The binder covers a surface of a bacterial DUF488 domain-containing protein formed by an N-terminal strand, a C-terminal helix and nearby loops. The strand presents backbone groups among aliphatic and basic side chains, while the helix mixes small nonpolar residues with acidic ones.

Target sequence: MLVRIKRIYDEPEAEDGERILVDRLWPRGCRKEKAKLDAWMKDVAPSAELRRWFDHKPERWAKFKERYQAELKDNPALDGLRERAATKTVTLLYGSSNRNLNQAVVLAEFLADRC

Starting nanobody (VHH) sequence: EVQLVESGGGLVQPGGSLRLSCAASGRIFSIGPMAWYRQAPGKGRELVAGISSSGSTKYADSVKGRFTISRDNAKNTLYLQMNSLRPEDTAVYYCVARALVFSPGRPNTLEFRNYWGQGTLVTVSS

Every statement about binding derives from a prediction of the interface, so structures and outcomes alike are computed, not measured. Residues are numbered sequentially along each chain, without an antibody numbering scheme. Each variant is built on and compared with the parent sequence, the best design up to that point.

## Variant 1

S54T with E111D is predicted to be neutral, and the parent sequence is kept. The shorter D111 retains the salt bridge to target R4 and contact with target L2, but no longer packs against the arginine. Binder S54 only grazes target D113, and T54 has no stable partner. Charge therefore seems to matter more than length at binder position 111.

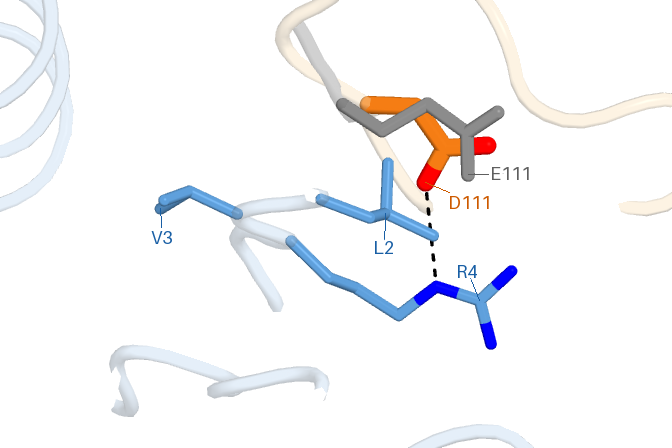
E111D beside target L2, V3 and R4, with the old side chain in gray, the new one in orange and target residues in blue. Dashes in these pictures mark polar contacts in a single prediction; a bond that most other predictions lack is treated as absent in the text.

## Variant 2

The L100F, T109F variant greatly underperforms in silico and is set aside. In the parent sequence, L100 rests against target I5 and T109 against target R4. The variant cannot be placed reliably on the target, so crowding by either aromatic ring is only a possible cause.

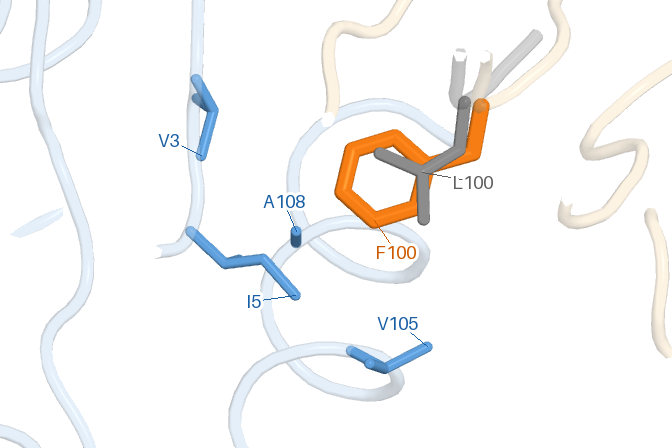
L100F with target V3, I5, V105 and A108.

## Variant 3

Combining F29V, L100I and L110F is expected to give a much weaker binder, and none is retained. Binder F29 originally lies against target N100 and V105, while both leucines contact target I5. No dependable model of the complex emerges. All three replacements remain hydrophobic, suggesting that shape matters at one or more of these sites.

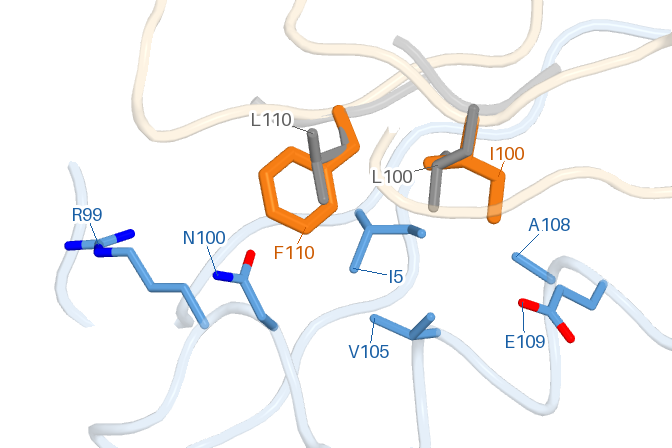
L110F and L100I near target I5, R99, V105 and A108.

## Variant 4

With S52T, R98S and L110V, the design performs about like the parent sequence in silico and does not replace it. T52 still meets target D113, and V110 preserves both packing and backbone hydrogen bonding with target I5. S98 gives up contact with target A112 and C115, and binder S53 loses its backbone hydrogen bond to target D113. A smaller aliphatic residue appears acceptable at binder position 110.

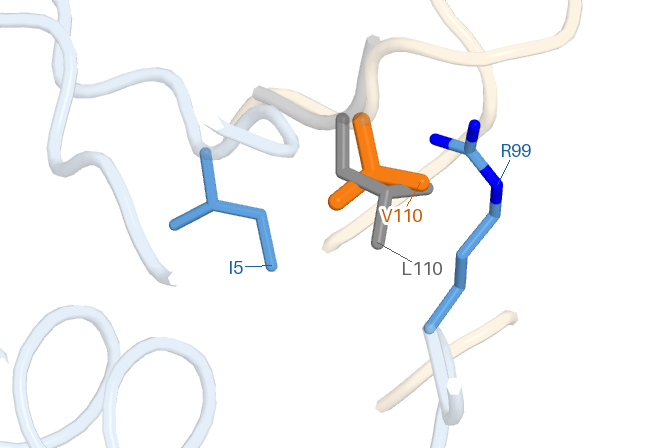
L110V with target I5 and R99.

## Variant 5

L100W plus L110R is predicted to be deleterious and is not carried forward. The leucines contacting target I5 give way to a bulky ring and a charged side chain. Either could suit this nonpolar patch poorly, but the modelled binding geometry is too uncertain to tell.

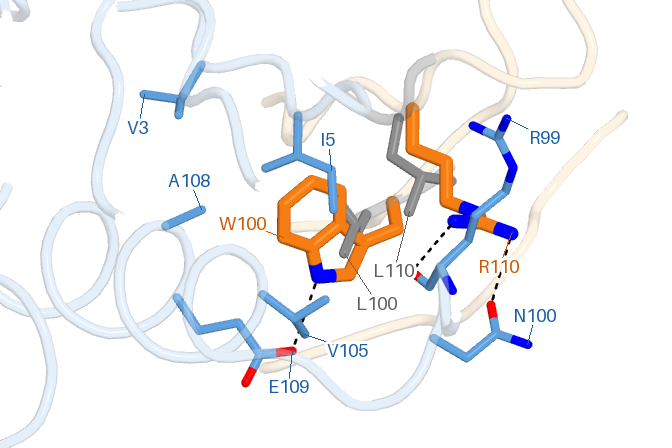
L110R and L100W near target V3, I5, R99 and V105.

## Variant 6

F29Q makes no appreciable difference in silico, leaving the parent sequence unchanged. In CDR1, glutamine maintains the phenylalanine's contact with target N100 but not with target V105. An aromatic ring seems dispensable here.

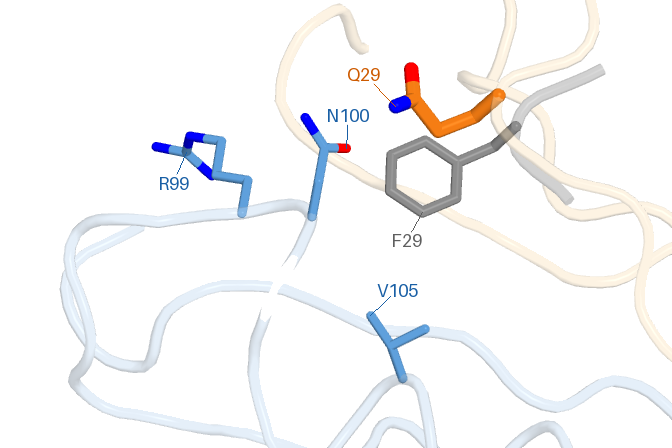
F29Q with target R99, N100 and V105.

## Variant 7

The variant carrying F29I, G105R and N114T outperforms in silico and becomes the parent sequence. I29 only brushes target N100 and V105, and CDR3 positions 105 and 114 lack persistent target contacts before and after. Binder S54 gains a backbone hydrogen bond to target D113, whereas binder E111 loses its packing with target L2 and R4 and its salt bridge. These contacts do not readily explain the gain, and no single substitution can be credited.

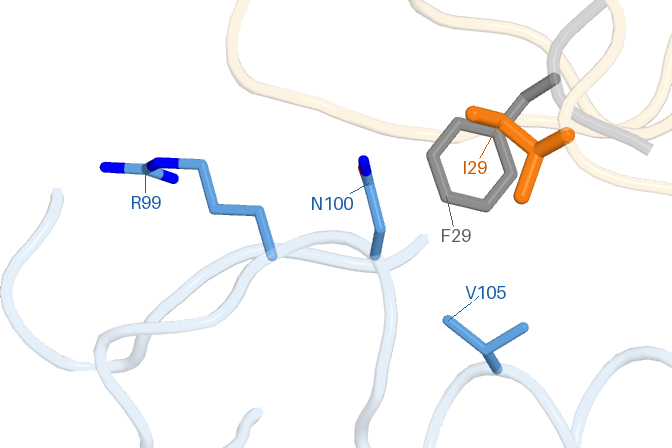
F29I with target R99, N100 and V105.

## Variant 8

F112L is predicted to be beneficial and is carried forward. The CDR3 phenylalanine lies against target helix residues A108, E109 and A112. Leucine keeps the contact with target A112, packs against target V3 and restores the backbone hydrogen bond to that valine seen in the starting design. The smaller side chain may let CDR3 settle closer to the strand.

Elsewhere, binder S53 gains a hydrogen bond to target Q69, and binder R98 and L100 meet target A112 and A108, respectively. The bond from binder S54 to target D113 disappears.

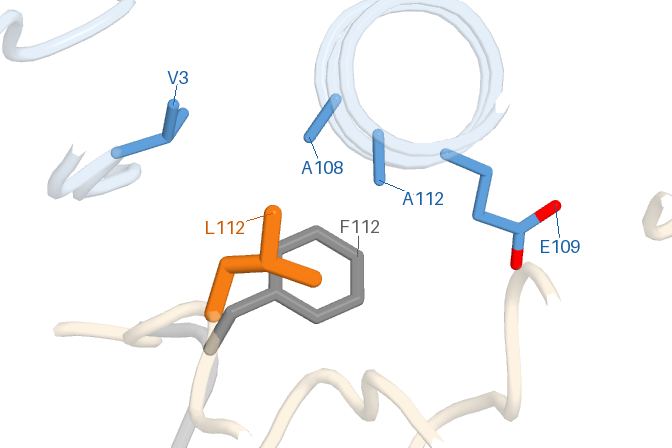
F112L with target V3, A108, E109 and A112.

## Variant 9

I29F with T109I is expected to yield a stronger binder, and both enter the parent sequence. The restored F29 again rests on target N100 and V105. I109 extends the threonine's contact with target R4 to target K6, plausibly because isoleucine suits the aliphatic stems of these basic residues. Binder L100 shifts from target V105 to E109, while binder S52 and S53 release target D113 and Q69, respectively. The contributions of the two substitutions cannot be separated.

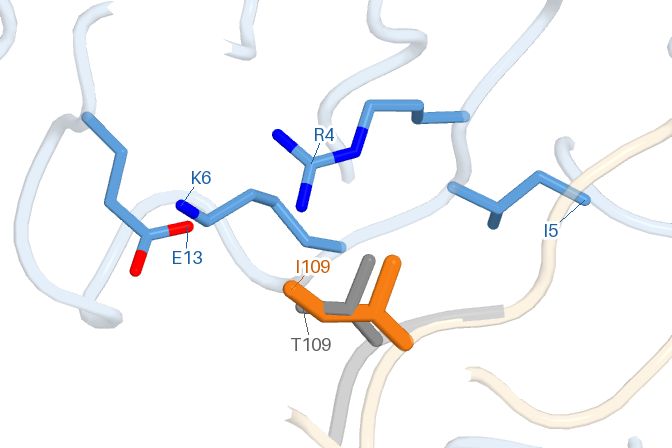
T109I with target R4, I5, K6 and E13.

## Variant 10

E111A is predicted to be strongly deleterious, so glutamate stays. Alanine cannot form the salt bridge to target R4 and only skims target V3 and R4. Binder S53 also loses its hydrogen bonding to target D113, although binder N108 gains a backbone hydrogen bond to target R99. Together with the tolerance of aspartate in variant 1, this points to a need for negative charge at binder position 111.

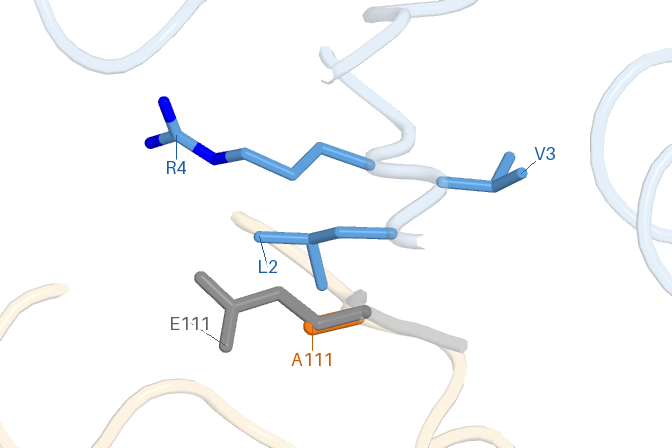
E111A with target L2, V3 and R4.

## Variant 11

For S53G, the predicted effect is neutral, and serine is retained. Glycine removes the side-chain hydrogen bond from this CDR2 position to target D113 but preserves the backbone one. The hydroxyl apparently adds little.

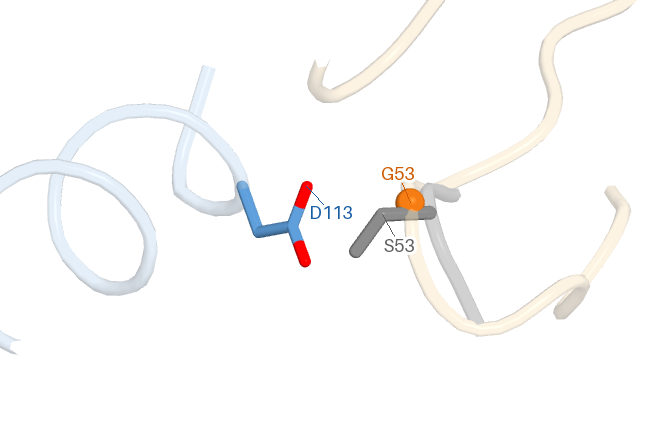
S53G with target D113.

## Variant 12

Together, F29L, P33H and L100W underperform by a wide margin in silico and are discarded. In the parent sequence, F29 contacts target N100 and V105, P33 sits against target A112 and D113, and L100 spans target I5, A108 and E109. The variant has no reliable docked arrangement. Larger rings at binder positions 33 or 100 might crowd the helix, though neither is tested alone.

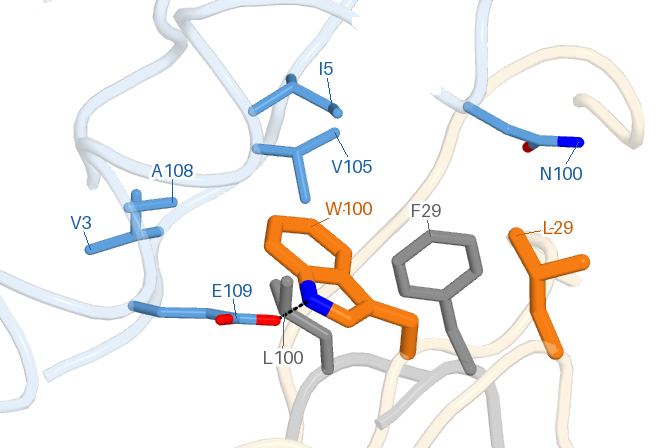
L100W and F29L near target I5, N100, V105, A108 and E109.

## Variant 13

The S30A, I109R, L112Q variant is expected to be a far weaker binder, and the parent sequence stands. Its contacts cannot be assigned with confidence. Alanine lacks the hydroxyl that bonds to target E109, arginine would bring positive charge beside target R4 and K6, and glutamine would put a polar group against target V3 and A112. Any of these could contribute.

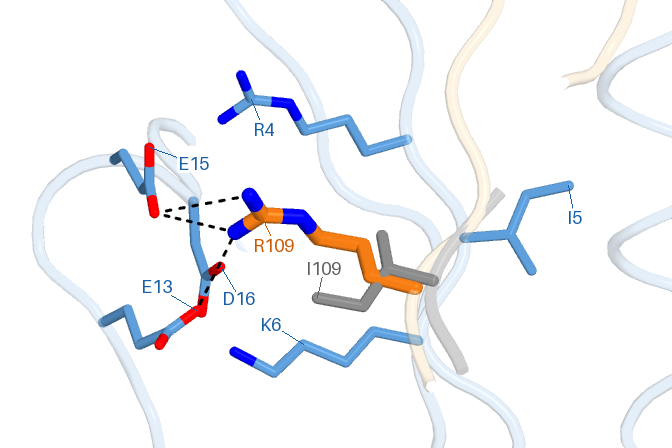
I109R near target R4, K6, E13 and E15.

## Variant 14

L110D markedly underperforms in silico and is not adopted. Aspartate keeps the backbone hydrogen bond with target I5 but loses the leucine's packing against it. Binder L100 moves from target E109 to V105, and binder N108 gains a backbone hydrogen bond to target R99. Given the tolerance of valine in variant 4, the likely cost is exchanging a nonpolar contact for a carboxylate beside a hydrophobic residue.

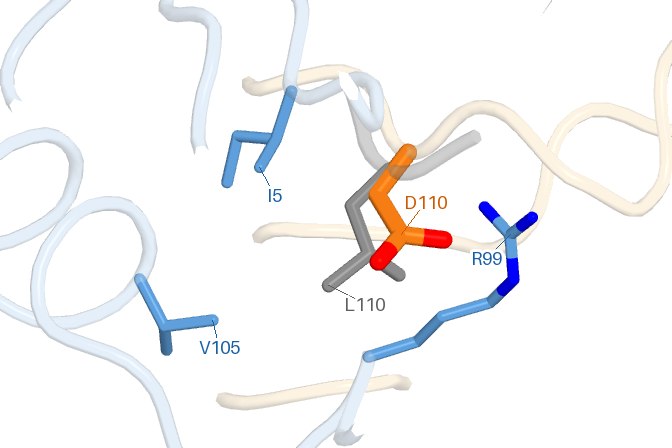
L110D with target I5, R99 and V105.

## Variant 15

S30R is expected to bind about as well as the parent sequence, which is kept. The serine's hydrogen bond to target E109 becomes a salt bridge, but arginine also approaches the positively charged target K65. Binder F29 loses contact with target V105, while binder R98 reaches target C115 and binder N108 forms a backbone hydrogen bond to target R99. The gains and penalties may cancel.

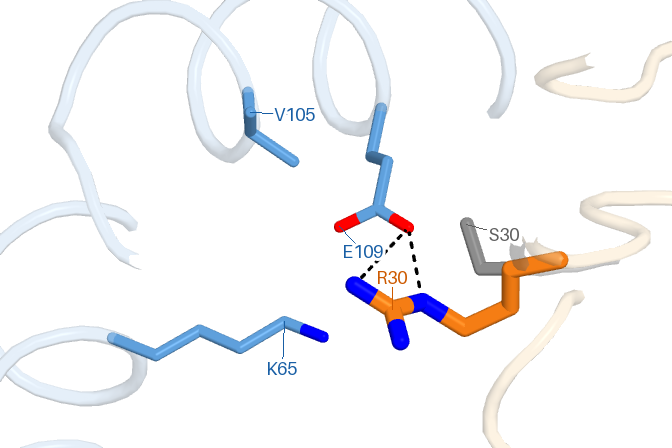
S30R with target K65, V105 and E109.

## Final design and target preferences

The best design is variant 9, which differs from the start by G105R, T109I, F112L and N114T. It far outperforms the starting sequence in silico, and its interface is predicted with moderate confidence.

Final sequence: EVQLVESGGGLVQPGGSLRLSCAASGRIFSIGPMAWYRQAPGKGRELVAGISSSGSTKYADSVKGRFTISRDNAKNTLYLQMNSLRPEDTAVYYCVARALVFSPRRPNILELRTYWGQGTLVTVSS

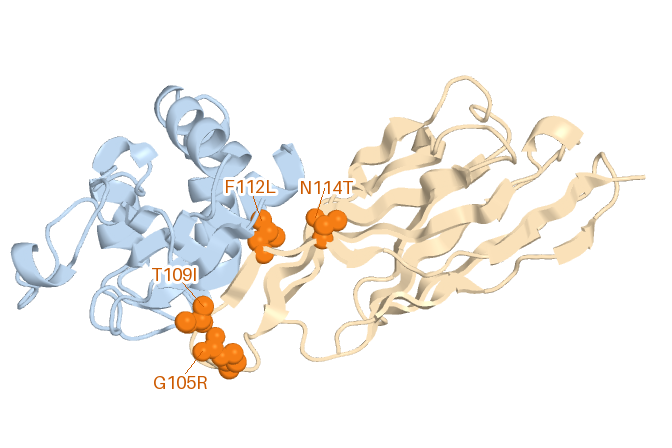
The final complex, with the target in pale blue, the binder in pale orange and side chains that differ from the start as orange spheres.

The predictions favor a CDR3 that pairs with the target strand, with the backbones of binder residues 110 and 112 bonding to target I5 and V3. Single substitutions support leucine over phenylalanine at binder position 112, a nonpolar side chain at 110 and an acidic one at 111. Binder L100 and I109 also appear well suited, although that evidence comes from combined substitutions. In the final model, binder R105 and R106 form salt bridges with target E15 and E13, and binder P33 rests on the C-terminal helix, but their individual contributions are untested. Binder positions 29, 30 and 53 tolerate glutamine, arginine and glycine, respectively.

The predictions argue against removing the charge at binder position 111 or introducing one at 110. More tentatively, they disfavor aromatic residues at binder positions 100, 109 and 110, arginine at 109 and glutamine at 112. Overall, they favor medium-sized aliphatic side chains along the paired backbone, with a carboxylate facing target R4.